The target is a polymerase nucleotidyl transferase domain-containing protein.

Target sequence: MRLKTSKRGIKEIEYLLPKIKQHMVDTYGGRLESVVLFGSFAKNNATSGSDIDIAIILKGDVNTSREIDRIIGFISDTGLEHDELISILPVSSDDIDNSAWPLYKSLREEGVAI

Starting minibinder: EEEEEEEEEELLALMREARKLMFSFLEEANERGGNPDMIQRALRYLKKYLRLRRKIARVRRRRRRQRRRRRQ

Folding the sequences together gives this model.
């Protein structure tokens, strides 16, 4: 039985990141400010059960419910195809710059633009 | 056969509930100016939804294999 103490990082999923990035570019065009990998993969500290945490930074007001509904099919299908779990968080560029929420602070400090 | 059909139906019901709860928390967050606690709850249900989709896909593949074997 293999122990599940090995850490995973960006290298293990970097093959997938261009596909995610391209979908967001196609979907949002000029409204897309950046796509950011964060969480355990960005810190090279993921386990076998860790999800791939992605934020999409968008210009203007963001209705998180609407944007997730718009892209959930893609992230679900892509995750199934590659046997990964992709979690996604739409964020307004104004909110990420100005929010004290620990998640947004972590995103600013530890996120990796893809 | 019938047990696997019931398993898939149960998983589908759970998946739909997780999706419903995810959007319910997201809508509440929007009404309250992007409340971080509600967004965090919604993200947990998003992950549950995605995990359930993976389980359902696995059940469906198993059922397809069983049907193919019976046709021989």
């Amino acid at each position: 039985m293999r122990l599940k103490t090995s850490k995973r990082g960006i290298k293990e999923i970097e093959y997938l990141l261009p596909k995610i990035k391209q979908h967001m570019v196609d979907t949002y065009g000029g409204r897309l400010e950046s796509v950011v990998l964060f969480g355990s993969f960005a810190k090279n500290n993921a386990t076998s059960g860790s999800d791939i945490d992605i934020a999409i930074i968008l210009k203007g007001d963001v209705n998180t419910s609407r944007e997730i509904d718009r892209i959930i099919g893609f992230i679900s299908d892509t995750g199934l195809e590659h046997d990964e779990l992709i979690s996604i968080l739409p964020v307004s560029s104004d909110d990420i710059d100005n929010s004290a929420w620990p998640l947004y602070k972590s995103l600013r400090e530890e996120g990796v633009a893809i | 056969e019938e047990e696997e059909e019931e398993e898939e139906e149960e998983l589908l019901a759970l998946m739909r509930e997780a999706r419903k709860l995810m959007f319910s928390f997201l809508e509440e967050a929007n009404e309250r100016g992007g409340n971080p606690d509600m967004i965090q709850r919604a993200l947990r249900y998003l992950k549950k939804y995605l995990r359930l989709r993976r389980k359902i896909a696995r059940v469906r593949r198993r059922r397809r294999r069983q049907r193919r074997r019976r046709r021989q």

All structures and binding changes here come from computed predictions for each variant, not from measurements.

Q: If we swap in K47Y, is the binder predicted to hold onto the target any differently?

A: Yes, its predicted hold is far weaker. In the starting design, our template, K47 on the second helix lies against target D51 and S87 and forms salt bridges with D51 and D53. With tyrosine, the binder cannot be placed reliably. These acidic residues probably need a positive partner.

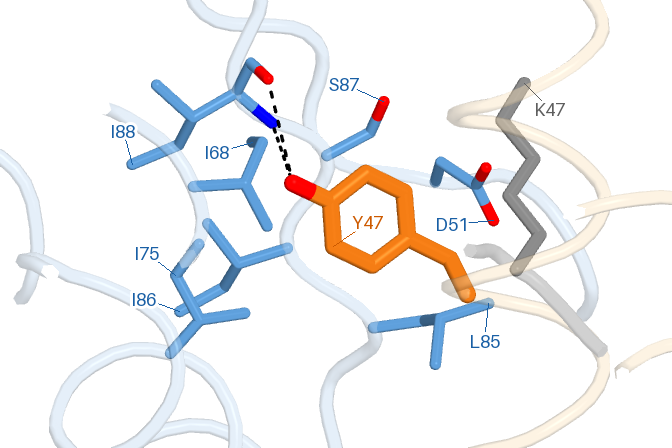
K47Y near target D51, L85 and S87, with the old side chain gray, the new one orange and target residues blue. These views use one predicted model apiece and draw its polar contacts as dashes; a bond that most other predictions lack is treated as absent in the text.

Q: Does L50F reduce the binder's predicted affinity?

A: Yes, it reduces it. L50, on the second helix, rests against target S76 and L85. Phenylalanine keeps S76 and reaches I72, I75 and I86 but leaves L85, while binder R54 gains a hydrogen bond to the backbone of target D83. Despite the wider reach, the ring may fit less well than leucine.

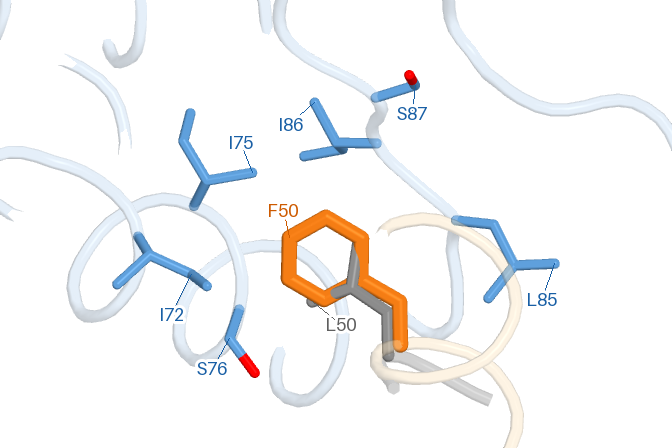
L50F among target I72, I75, S76, L85 and I86.

Q: Does I39Y push the predicted affinity up or down?

A: Far down. I39, early in the second helix, meets target W101. Tyrosine adds L89 and L103, but binder L43 loses target L89 and binder L26 loses target S65. The larger ring may crowd its neighbors out of place.

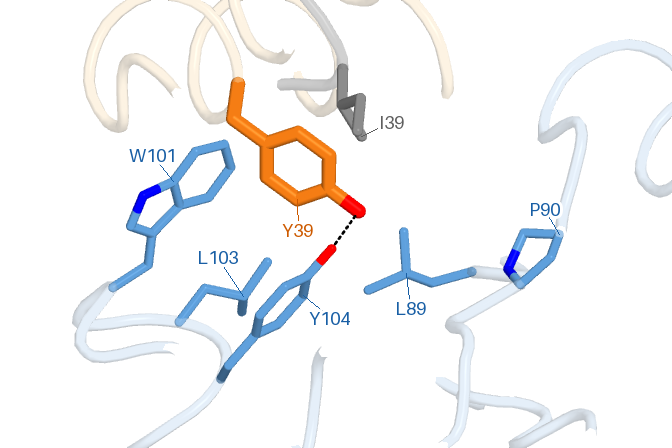
I39Y beside target L89, W101 and L103.

Q: Evaluate M22F: is the predicted binder better, worse or equivalent?

A: Much worse. M22, on the first helix, nestles against target I68 and I72, whereas the phenylalanine variant has no dependable bound arrangement. Both side chains are hydrophobic, so the ring's rigid bulk is the likely problem.

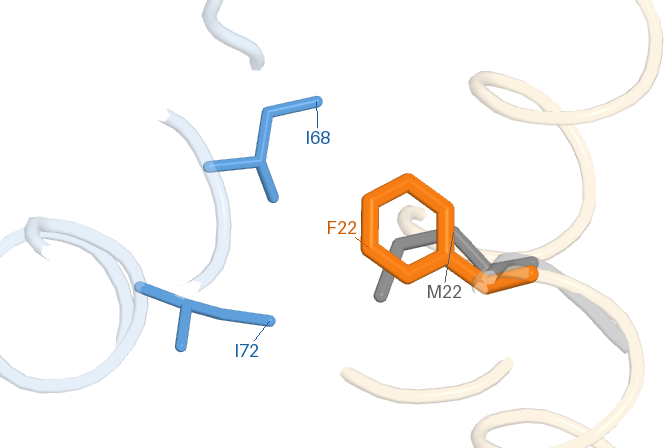
M22F near target I68 and I72, with the variant laid onto the template's pose.

Q: With R67Q swapped in, does the modelled hold change?

A: Not really, and the template stays. Position 67 lies near the end of the second helix, where neither arginine nor glutamine makes lasting contact with the target. This charge appears dispensable.

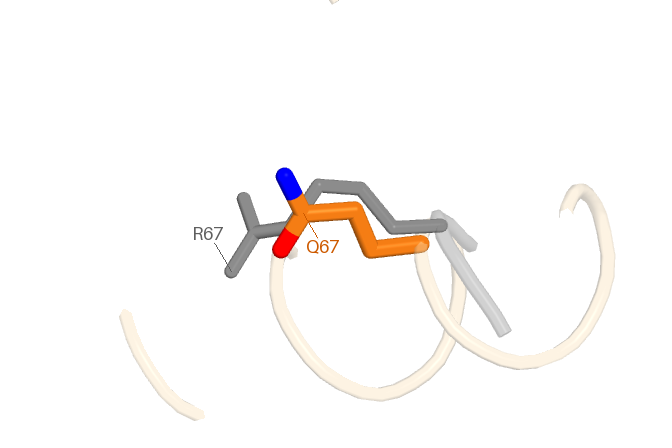
R67Q, with no target residue close enough to be drawn.

Q: Is A57L expected to reduce affinity?

A: Yes, sharply. A57, on the second helix, only grazes target L80, and leucine instead grazes S76 and D77. Such faint contacts do not explain the drop, though there may be little room for a larger side chain.

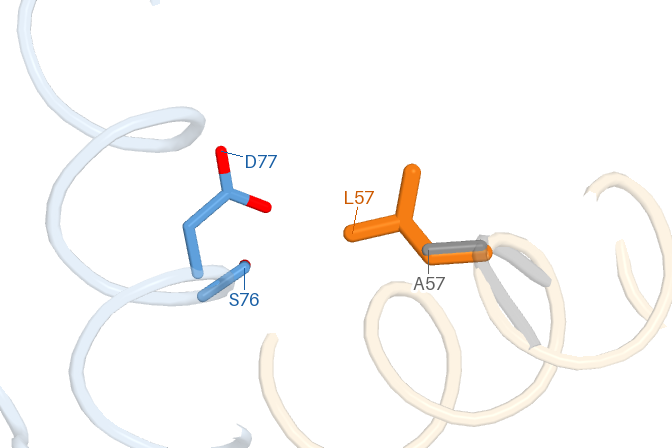
A57L near target S76 and D77, with the old binder laid onto the new pose.

Q: Which way does L46S move the computed affinity?

A: Steeply down. L46, on the second helix, sits against target I72, and serine loses that contact. Binder R54 picks up target D83, but that apparently cannot make up for trading a hydrophobic side chain for a small polar one.

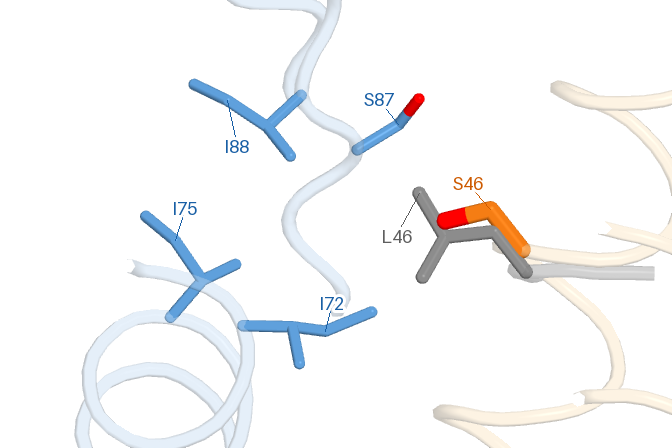
L46S near target I72, I75, S87 and I88.

Q: Evaluate L43I: a better, worse or equivalent binder in the model?

A: Equivalent, so the template keeps leucine. Either residue at this second-helix position leans on target L89. Their matching size and hydrophobicity probably let one stand in for the other.

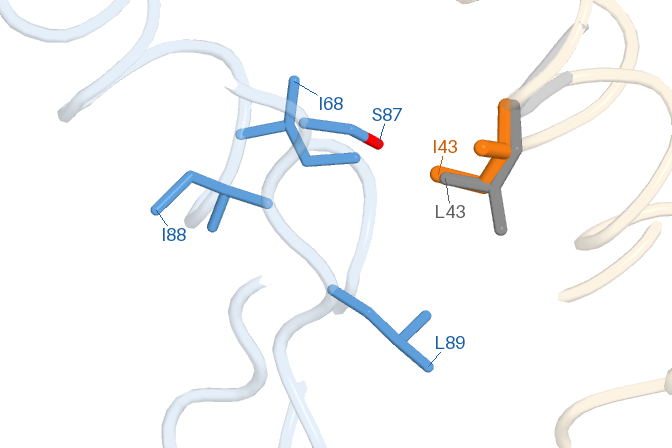
L43I beside target I68, S87, I88 and L89.

Q: If we swap in R53A, is the expected grip any different?

A: It is about the same, and the template is unchanged. Binder R53, on the second helix, lies against target S76, hydrogen-bonds to it and forms a salt bridge with D77. Alanine merely brushes S76 and L80. Those polar bonds seem to add little, perhaps because water can satisfy the same groups.

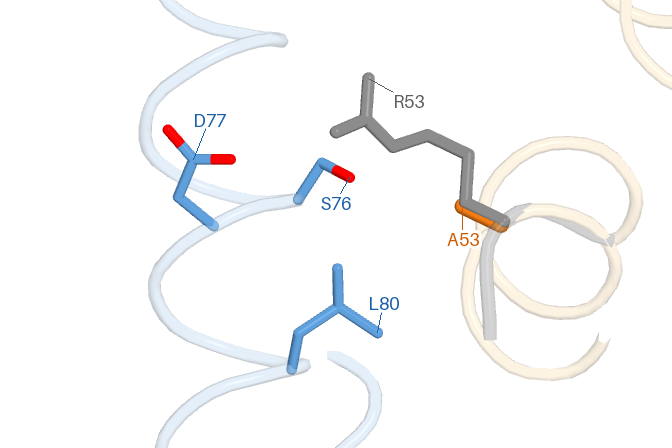
R53A near target S76, D77 and L80.

Q: Does M22I lower the predicted affinity?

A: No, it leaves it roughly as is, and methionine stays. Where M22 meets target I68 and I72, isoleucine only skims I72. Binder R54 gains contact with target L85 and a hydrogen bond to the D83 backbone, while binder L50 loses target L85 and binder R53 lies less closely against target S76. Position 22 seems to tolerate a looser aliphatic residue far better than a ring.

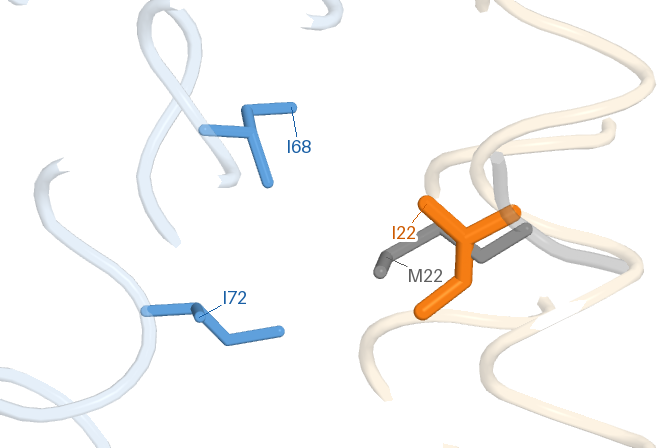
M22I beside target I68 and I72.

Q: Would you expect L50D to push affinity up or down?

A: The prediction goes far down. Leucine's contacts with target S76 and L85 give way to a complex that cannot be modelled with confidence. Burying a negative charge among mostly hydrophobic residues is probably costly.

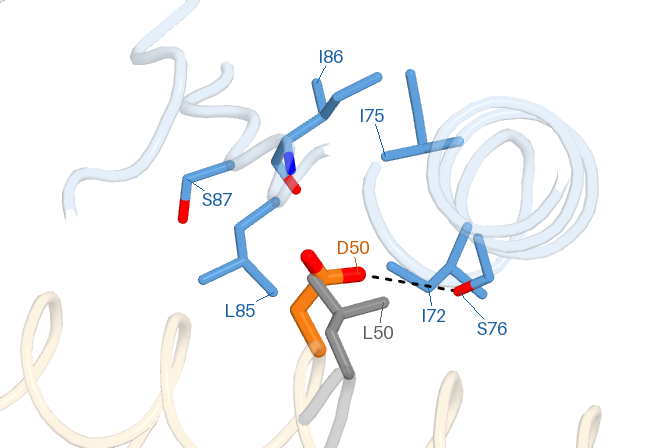
L50D near target I72, I75, S76 and L85.

Q: Evaluate Y49V: is predicted binding better, worse or equivalent?

A: Worse. Y49, on the second helix, lays its ring against target I72, while valine makes no consistent contact. It is hydrophobic but probably too short to reach.

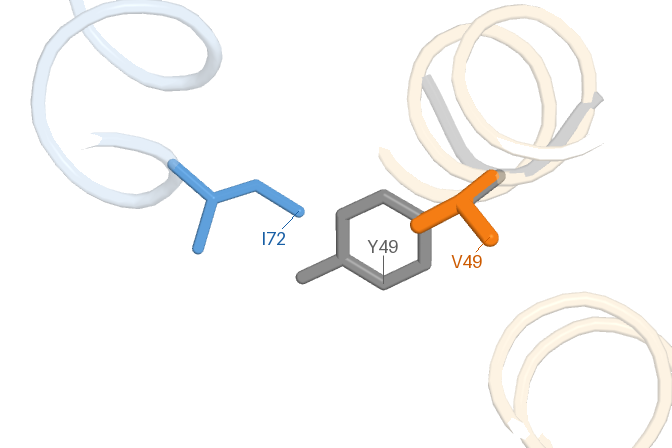
Y49V beside target I72.

Q: If Y49W goes in, is the binder predicted to hold on any differently?

A: Not appreciably, so tyrosine remains. Tryptophan keeps the contact with target I72 and adds S76, and binder R53 gains target L80. Taken with valine, this suggests that reaching I72 matters and that either aromatic residue will do.

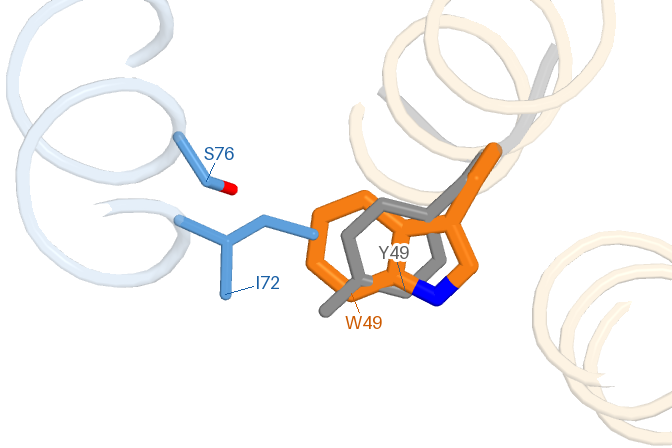
Y49W beside target I72 and S76.

Q: Does L50I reduce the computed affinity?

A: Yes, greatly. Isoleucine trades leucine's contacts with target S76 and L85 for I72, and binder L46 loses its own contact with I72. Branching nearer the backbone may disturb the local fit. With phenylalanine and aspartate also faring worse, this site seems to need leucine's shape as well as its hydrophobicity.

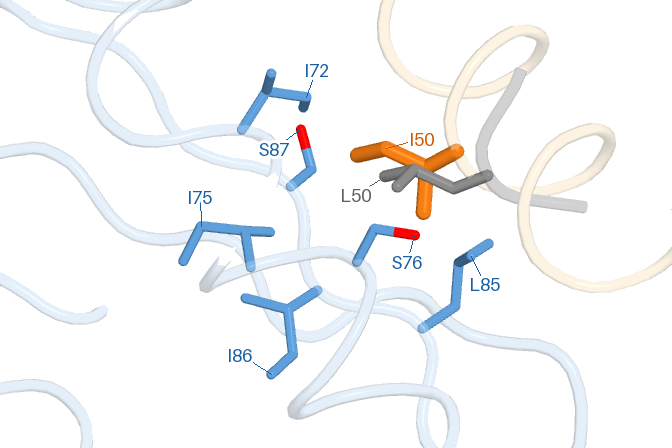
L50I among target I72, I75, S76 and L85.

Q: Does N30Y send the modelled affinity up or down?

A: Up, and this variant becomes the template. N30, late in the first helix, hydrogen-bonds to target N63. Tyrosine lies against both D61 and N63 in that target loop and hydrogen-bonds to D61 instead. Its ring probably helps by covering more surface while still offering a polar tip.

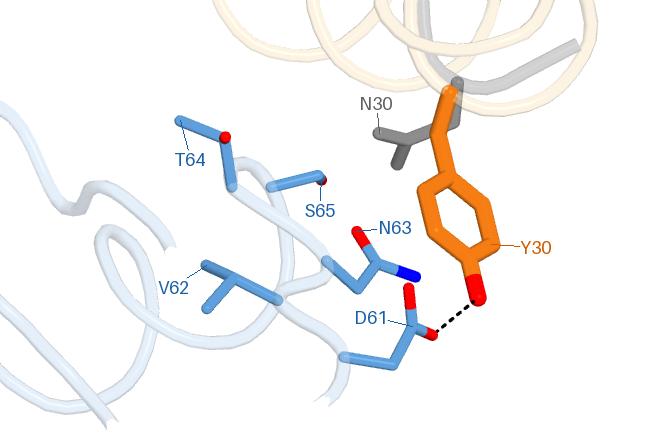
N30Y near target D61, V62 and N63.

Q: Evaluate R19Y: better, worse or equivalent, as predicted?

A: Worse. On the first helix, R19's salt bridge with target D69 becomes a neutral hydrogen bond. Binder F23 loses target I68 and D69, and binder L26 also loses I68, while binder L46 and A57 gain target I68 and L80, respectively. The charge pair may help keep the first helix seated.

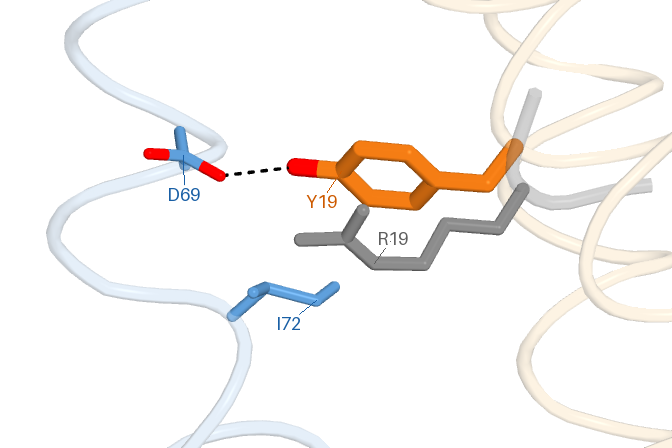
R19Y beside target D69 and I72.

Q: If we swap in L26Q, does the predicted hold change?

A: Yes, it weakens greatly. L26, on the first helix, covers target T64, S65 and I68, but glutamine keeps only T64, with a hydrogen bond. The binder settles differently: F23 loses target I68, and Y30 loses its bond to target D61 and its contact with N63. Binder L46, L50 and R53 newly meet target I68, S87 and I72, respectively. Leucine seems to be a hydrophobic anchor that an amide cannot replace.

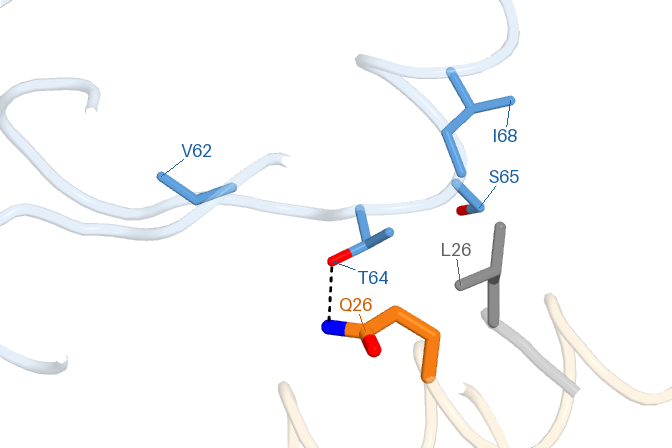
L26Q near target T64, S65 and I68.

Q: Is L43M predicted to reduce affinity?

A: No, it raises it, and the substitution joins N30Y in the template. Methionine keeps leucine's contact with target L89, and binder L50 now also reaches target I75. The flexible, unbranched chain may let the second helix settle more snugly than leucine or isoleucine does.

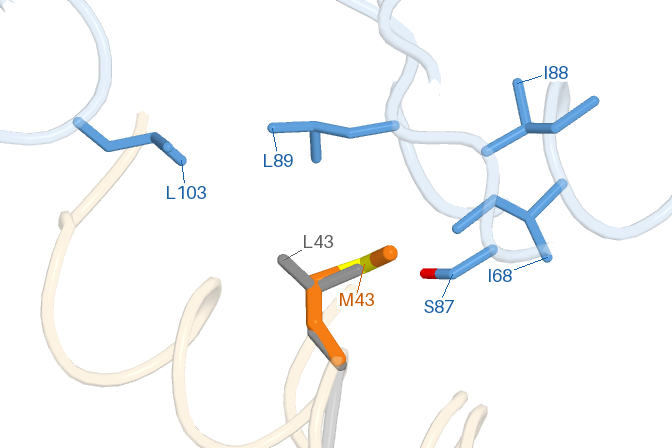
L43M near target I68, S87, L89 and L103.

Q: Does F23Y move the expected affinity up or down?

A: Neither direction, it seems, so phenylalanine stays. F23, on the first helix, rests against target S65, I68 and D69. Tyrosine keeps S65 and D69 and hydrogen-bonds to D69, but loses I68. The gain and loss may roughly cancel.

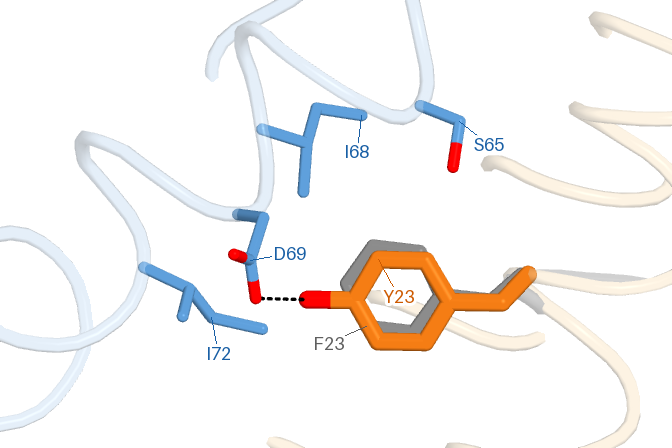
F23Y beside target S65, I68 and D69.

The best design overall carries N30Y/L43M and is predicted to bind better than the start, with a confidently modelled interface.

Final sequence: EEEEEEEEEELLALMREARKLMFSFLEEAYERGGNPDMIQRAMRYLKKYLRLRRKIARVRRRRRRQRRRRRQ

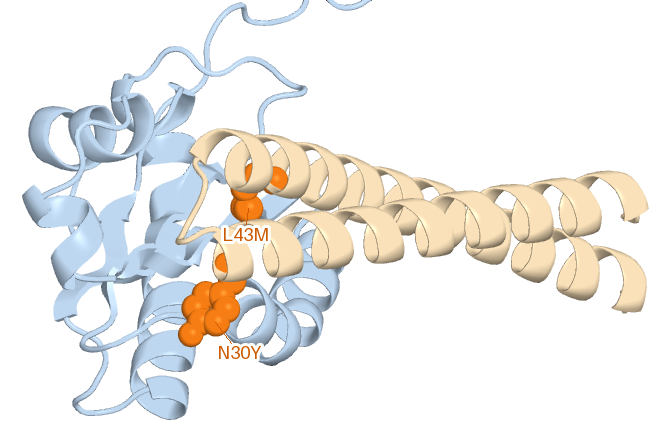
The final complex, with the target pale blue, the binder pale orange and the side chains that differ from the start as orange spheres.

The predictions favor a closely fitted hydrophobic core against target I68, I72, I75, L85, L89 and W101. On the binder, that means leucine at 26, 46 and 50, methionine at 43, isoleucine at 39, methionine or isoleucine at 22, and an aromatic residue at 49. Either phenylalanine or tyrosine serves at 23. Around this core, they favor binder K47 facing target D51 and D53, binder R19 facing target D69, and tyrosine at 30 reaching target D61 and N63. The binder's arginines at 53 and 67 appear optional.

The predictions argue against rings at binder positions 22, 39 and 50, polar residues at 26, 46 and 50, isoleucine at 50, valine at 49, leucine at 57, and tyrosine in place of the charges at 19 and 47. On this target, a side chain's fit with its neighbors seems to matter more than how many residues it touches.